The target is an Hpt domain-containing protein from Lachnospiraceae, possibly just one domain of it: MTLQELYEKLGGNYEGILERFGKEERIQRFVLLFLKDDSYDLFLGEFEKQNISEAFRAIHTLKGVCMNLGFEALFAPVNEITEALRREDLQKGEEWKESLVSEYKRHIELIRKYERECHGC

The starting binder is a 123-residue nanobody: QVQLQESGGGLVQAGSSLRLACAATGSVKNIYMWGWYRQAPGKQRGMVAIIMPGGFFDYADSVKGRFTISRDNAKNTVYLQMNSLKPEDTATYYCHAESESYSGGKIYTSDYWGQGTQVTVSS

Everything said here about structures and binding is computed, not measured. Numbering is sequential along each chain, and mutations always refer to the binder.

The site is mostly helical. The target's Phe21, Phe30, Leu33, Phe34 and Val65 form a hydrophobic patch facing CDR2, bordered by Arg20, Arg26 and Arg29. Its stretch from His60 to Asn68 also meets CDR1 and CDR3. Each candidate is built on the incumbent, the best design so far, and compared with it.

## Candidate 1

F56A, F57A and I107W change two loops. Phe56 lies in the hydrophobic patch, the Phe57 backbone hydrogen-bonds to target Arg29, and Ile107 rests against target Met67, Glu72 and Phe75. Predicted binding is greatly reduced, and no reliable complex emerges. Losing the ring at 56 is a plausible cause, though the other mutations may contribute.

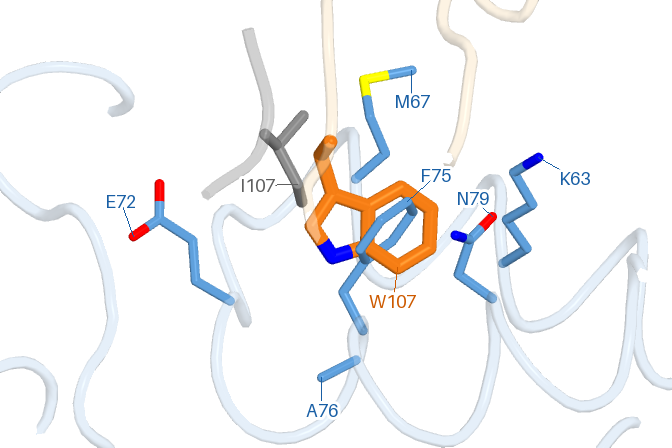
I107W overlaid on the incumbent's pose near target Met67, Glu72 and Phe75, with the old side chain gray, the new one orange and target residues blue. The close-ups each come from a single predicted structure, whose polar contacts are dashed; the text follows the consensus of the predictions, so the two can differ.

## Candidate 2

Y32N, F56G and E98I come together. Besides the Phe56 ring, they replace Tyr32, which hydrogen-bonds to target His60 and lies against Gly64 and Met67, and Glu98, which pairs with target Arg20. This is expected to be a much weaker binder. Asn32 and Gly56 only graze the target, while Ile98 touches Arg20 without a salt bridge. Both aromatics probably supply packing that small residues cannot.

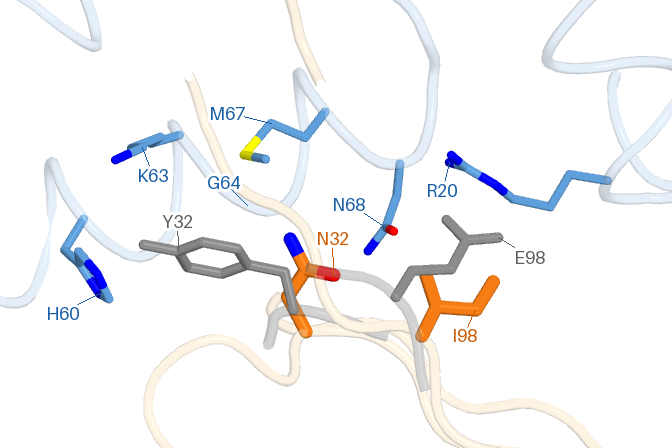
Y32N and E98I with target Arg20, His60, Gly64, Met67 and Asn68.

## Candidate 3

M52H replaces a methionine touching target Phe21, Phe30 and Asn68, and F57Y adds a hydroxyl to a residue that binds through its backbone. The pair is predicted to diminish binding sharply. The binder cannot be placed with confidence, but a polar imidazole seems a poor partner for those phenylalanines.

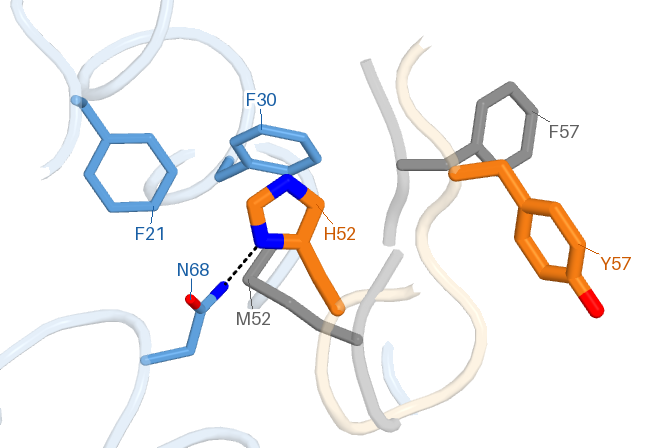
M52H and F57Y with target Phe21, Phe30 and Asn68.

## Candidate 4

Next come M52V, E98W and Y102I. Met52 touches target Phe21, Phe30 and Asn68, Glu98 pairs with target Arg20, and Tyr102 leans on target Phe75. Predicted binding is improved, and this becomes the incumbent, with all three mutations.

Trp98 spans target Arg20, Met67 and Asn68. Binder Asp111 takes over the Arg20 salt bridge, and binder Asn30 replaces Tyr32 as the hydrogen-bond partner of His60. Val52 retains only Asn68, and Ile102 has no lasting contact. The broad indole may add packing while the charge pairing survives elsewhere, although its contribution is not isolated.

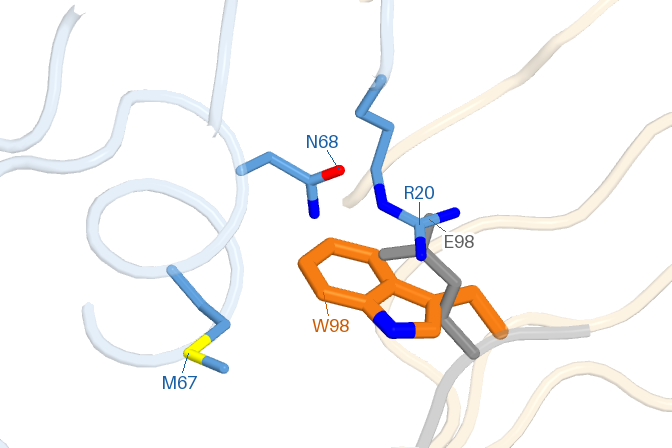
E98W with target Arg20, Met67 and Asn68.

## Candidate 5

K29Y changes a lysine with no persistent target contact, and D58Q changes the aspartate that bridges target Arg26 and Arg29. Predicted binding falls steeply, leaving no dependable pose. Glutamine cannot form salt bridges, which makes position 58 the likelier source of the loss.

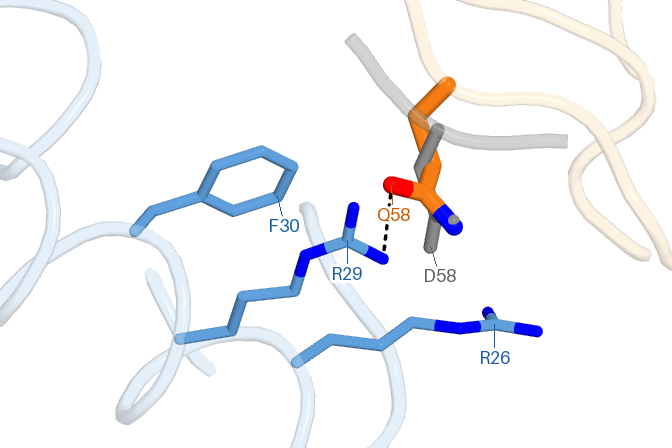
D58Q with target Arg26, Arg29 and Phe30.

## Candidate 6

N30S shortens the residue that touches and hydrogen-bonds to target His60. V52L lengthens the one touching target Asn68. The result is expected to be a stronger binder, and both mutations carry forward in the new incumbent.

Ser30 keeps the hydrogen bond, and Leu52 reaches target Phe30 as well as Asn68. Binder Pro53 now meets target Thr61, and binder Lys29 pairs with target Glu83, despite the like charge of Arg86 nearby. Leucine probably restores useful hydrophobic packing, while serine may let CDR1 settle differently.

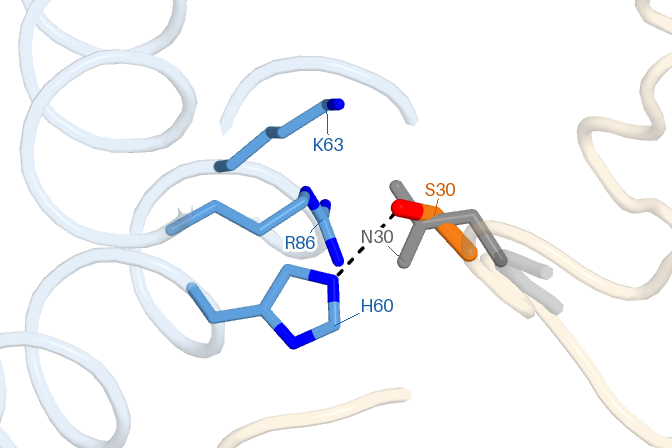
N30S with target His60, Lys63 and Arg86.

## Candidate 7

S30N restores asparagine opposite target His60. Y32K replaces the ring lying along target Lys63, Gly64 and Met67, and F56S replaces the ring in the hydrophobic patch. Together they are predicted to diminish binding severely, with no credible docking. Earlier incumbents accommodated asparagine at 30, so I suspect the lost rings and a new positive charge near Lys63.

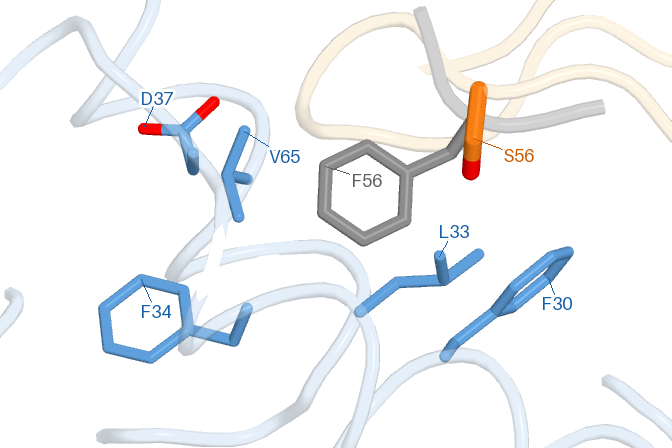
F56S overlaid on the incumbent's pose, with target Phe30, Leu33, Phe34 and Val65.

## Candidate 8

This candidate combines M33L, E100A and D111E. Met33 touches target Arg20, Glu100 pairs with target Lys63, and Asp111 pairs with Arg20. Predicted binding is much reduced. Leu33 adds contact with target Phe21, but Ala100 only brushes Met67 and Glu111 finds no stable partner. The binder's links to Glu83 and His60 also go. The lost polar interactions probably outweigh the extra packing.

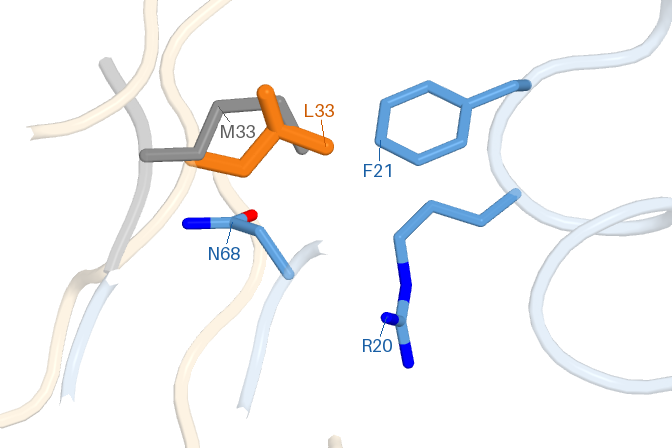
M33L with target Arg20, Phe21 and Asn68.

## Candidate 9

Y32F removes the hydroxyl from the ring beside target Lys63, Gly64 and Met67. D58E lengthens the acid paired with target Arg26 and Arg29. A far weaker binder is expected, and its placement is uncertain. The contacts do not readily explain this, since ring and charge both survive. The exact reach of the carboxylate may matter, or the hydroxyl may.

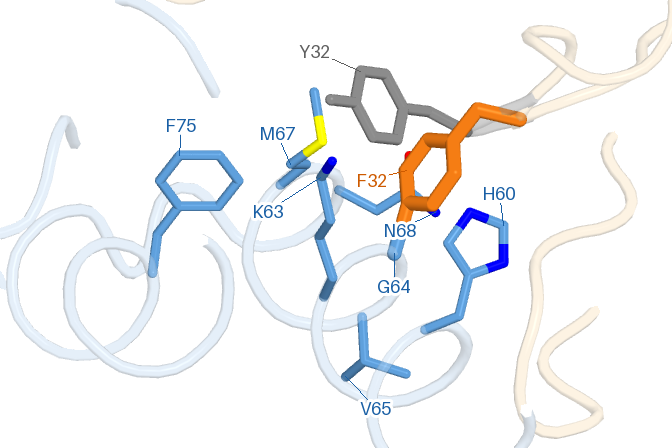
Y32F with target His60, Lys63, Gly64, Met67 and Asn68.

## Candidate 10

F56V puts a smaller hydrophobe in place of the ring covering target Phe30, Leu33, Phe34, Asp37 and Val65. D111W replaces the acid paired with target Arg20. Predicted binding drops markedly. Val56 reaches only Phe30, and Trp111 lies against Arg20 without balancing its charge. Binder Lys29 and Ser30 lose their polar contacts, though Tyr32 regains His60. Hydrophobicity alone seems insufficient at 56.

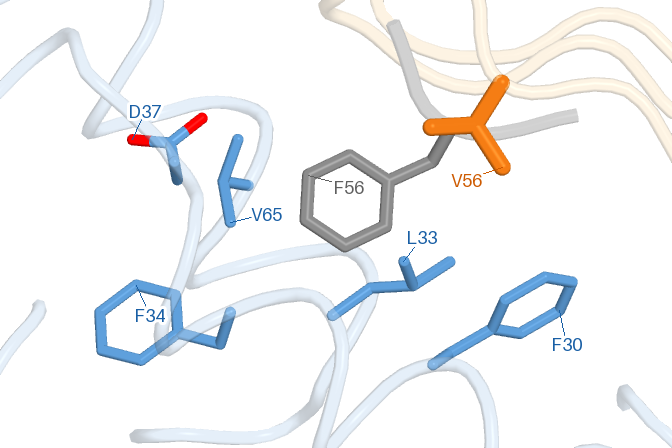
F56V with target Phe30, Leu33, Phe34, Asp37 and Val65.

## Candidate 11

Y32I, L52H and P53T alter residues around the same target helix. Tyr32 lies along its Lys63, Gly64 and Met67, Leu52 sits between its Asn68 and target Phe30, and Pro53 touches its Thr61 and Gly64. Predicted binding is greatly reduced, with no trustworthy pose. Histidine at 52 again accompanies a loss, but removing a flat ring or a rigid proline could matter as much.

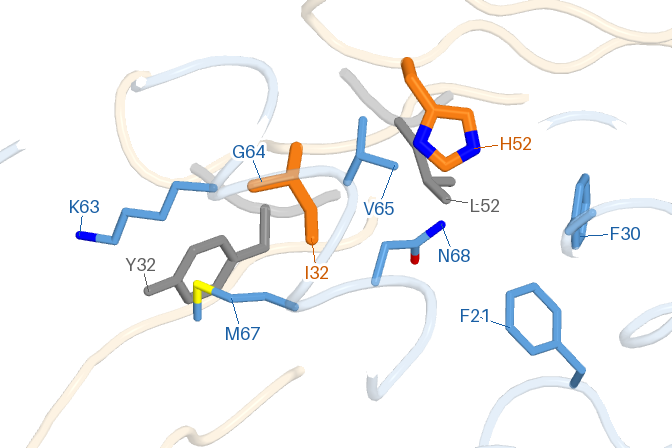
Y32I and L52H with target Phe30, Lys63, Gly64, Met67 and Asn68.

## Candidate 12

P53Q replaces the proline against target Thr61 and Gly64, and D111Y replaces the salt-bridge partner of target Arg20. This is expected to be a weaker binder. Gln53 keeps only Thr61, and Tyr111 offers Arg20 a neutral hydrogen bond. Binder Glu100 gains a salt bridge to target Arg86, while Lys29 loses Glu83. The interface holds, but probably with a looser fit and poorer compensation of Arg20.

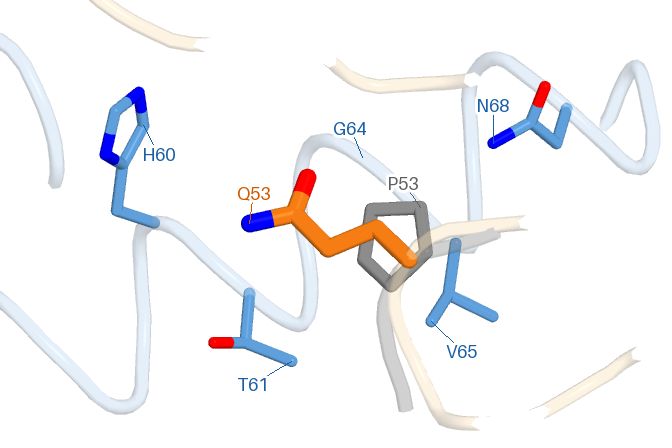
P53Q with target His60, Thr61, Gly64 and Val65.

## Candidate 13

S30G removes the hydroxyl of the serine bonded to target His60. G54D adds an acid where glycine just skims target Asp37, Thr61 and Val65. They are predicted to diminish binding strongly, and no convincing complex forms. Aspartate may crowd this spot and repel Asp37, on top of any cost at His60.

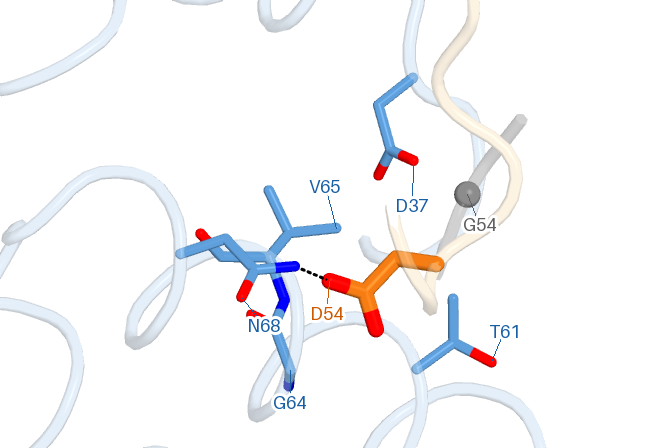
G54D with target Asp37, Thr61 and Val65.

## Candidate 14

F56I places a branched aliphatic residue at the hydrophobic patch, and F57M changes the residue whose backbone bonds to target Arg29. Predicted binding is far lower, and the pose is unresolved. Methionine could in principle keep a backbone bond, so the likelier explanation is that isoleucine lacks the breadth of phenylalanine at 56.

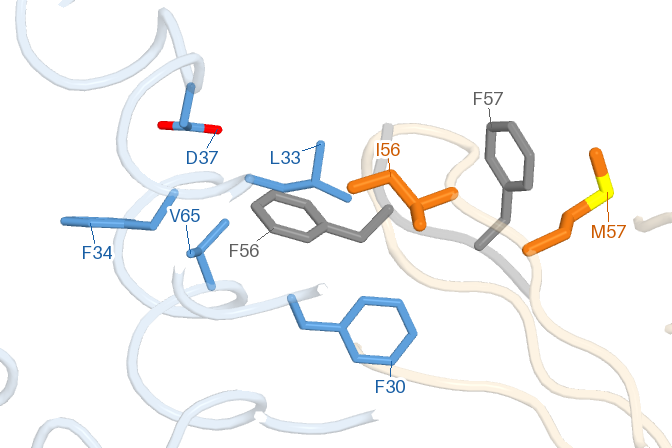
F56I and F57M with target Phe30, Leu33, Phe34 and Val65.

## Candidate 15

L52R, P53Y and G54R enlarge consecutive CDR2 residues. Leu52 meets target Phe30 and Asn68, Pro53 meets target Thr61 and Gly64, and Gly54 lies close to Thr61. Expected binding is much weaker, without a reliable docking. The loop probably has no room for this bulk, and added positive charge is unlikely to suit an arginine-bordered site.

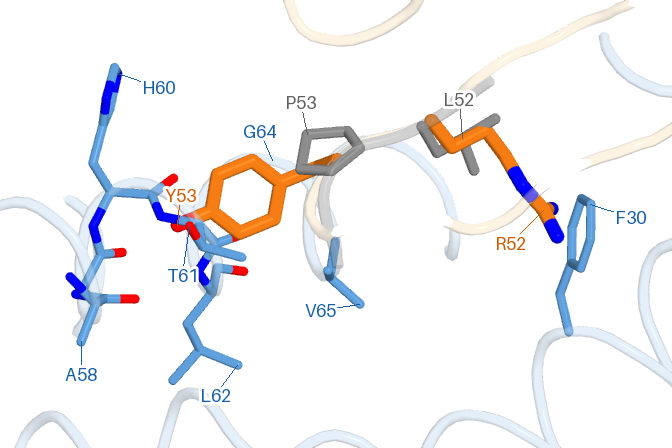
L52R and P53Y overlaid on the incumbent's pose, with target Phe30, Thr61, Gly64 and Val65.

## Candidate 16

K29T removes the partner of target Glu83, G54P stiffens the loop beside target Thr61, and D58N neutralizes the acid facing target Arg26 and Arg29. The combination is predicted to diminish binding heavily, and the model finds no secure placement. Lost salt bridges could explain this, as could proline distorting CDR2.

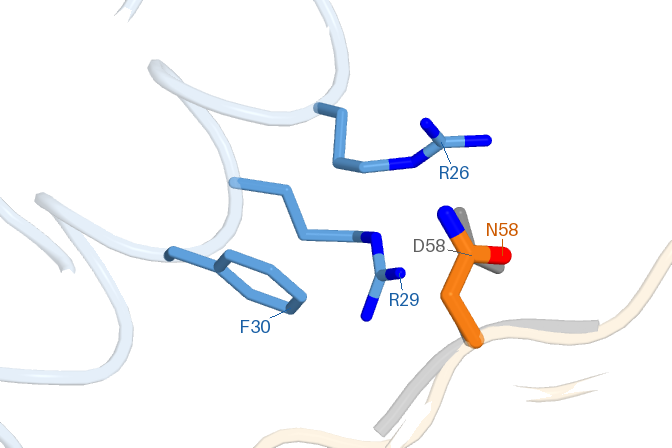
D58N overlaid on the incumbent's pose, with target Arg26, Arg29 and Phe30.

## Candidate 17

L52I moves the branch point of the side chain touching target Phe30 and Asn68. F56Q and D58M replace the ring in the hydrophobic patch and the acid at target Arg26 and Arg29. Predicted binding is severely reduced, with no dependable complex. A polar group facing hydrophobes and a hydrophobe facing charges seem explanation enough, so this says little about isoleucine at 52.

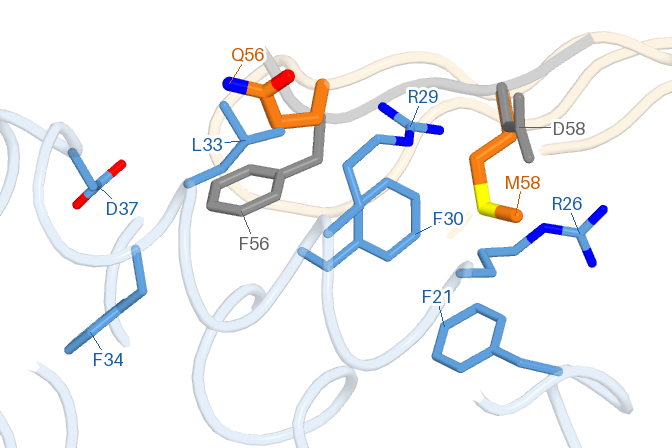
F56Q and D58M overlaid on the incumbent's pose, with target Arg26, Arg29, Phe30, Leu33 and Phe34.

## Candidate 18

K29A, Y32W and T109A change the lysine paired with target Glu83, the tyrosine along target Lys63, Gly64 and Met67, and a threonine that grazes Met67. This is expected to be a much weaker binder, and its pose is uncertain. Tryptophan may not fit the space tyrosine occupies, and the lost salt bridge may add to the cost.

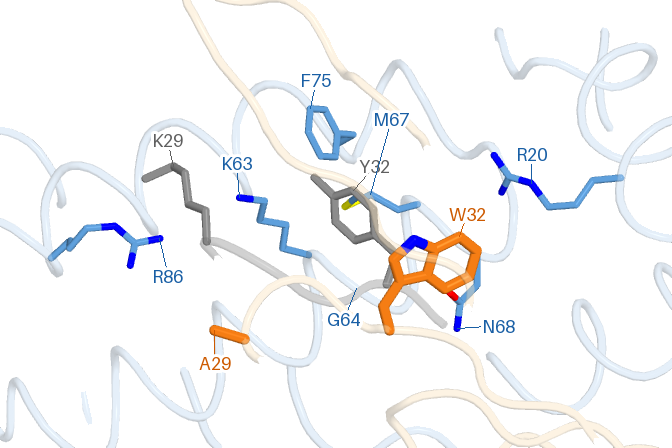
Y32W and K29A with target Lys63, Gly64, Met67 and Arg86.

## What the target wants

The best design is candidate 6, which differs from the start by N30S, M52L, E98W and Y102I. It has a confidently modelled interface and is expected to be a much stronger binder than the starting nanobody.

Its sequence is: QVQLQESGGGLVQAGSSLRLACAATGSVKSIYMWGWYRQAPGKQRGMVAIILPGGFFDYADSVKGRFTISRDNAKNTVYLQMNSLKPEDTATYYCHAWSESISGGKIYTSDYWGQGTQVTVSS

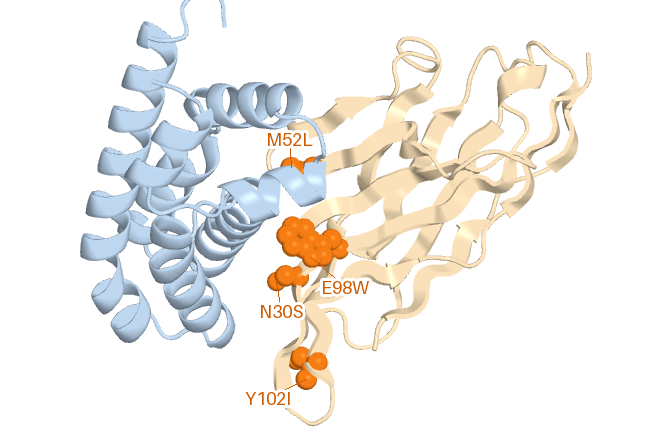
The final complex, with the target pale blue, the binder pale orange and side chains that differ from the start as orange spheres.

Every candidate carries several mutations, so preferences at single positions remain inferences. In CDR2, the predictions favor Phe56 spread across the hydrophobic patch and Asp58 between target Arg26 and Arg29. Every candidate replacing either fares much worse. They also favor an aliphatic residue such as leucine at 52, followed by compact Pro53 and Gly54. Binder Ile50 adds packing against target Phe21 and Phe30, and the Phe57 backbone holds Arg29.

In CDR1, the favored arrangement has Tyr32 lying over target Gly64, a small hydrogen-bonding residue at 30 for target His60, and Lys29 reaching target Glu83. In CDR3, it has Trp98 across target Arg20, Met67 and Asn68, with Asp111 and Glu100 balancing Arg20 and Lys63. The Tyr102 contact with target Phe75 appears dispensable.

The predictions argue against shrinking Phe56, putting histidine or arginine at 52, crowding positions 53 and 54, and leaving the target's basic residues without acidic partners. Even conservative swaps at 32, 58 and 111 deserve caution, because this site appears to need the right shape and reach as well as the right chemistry.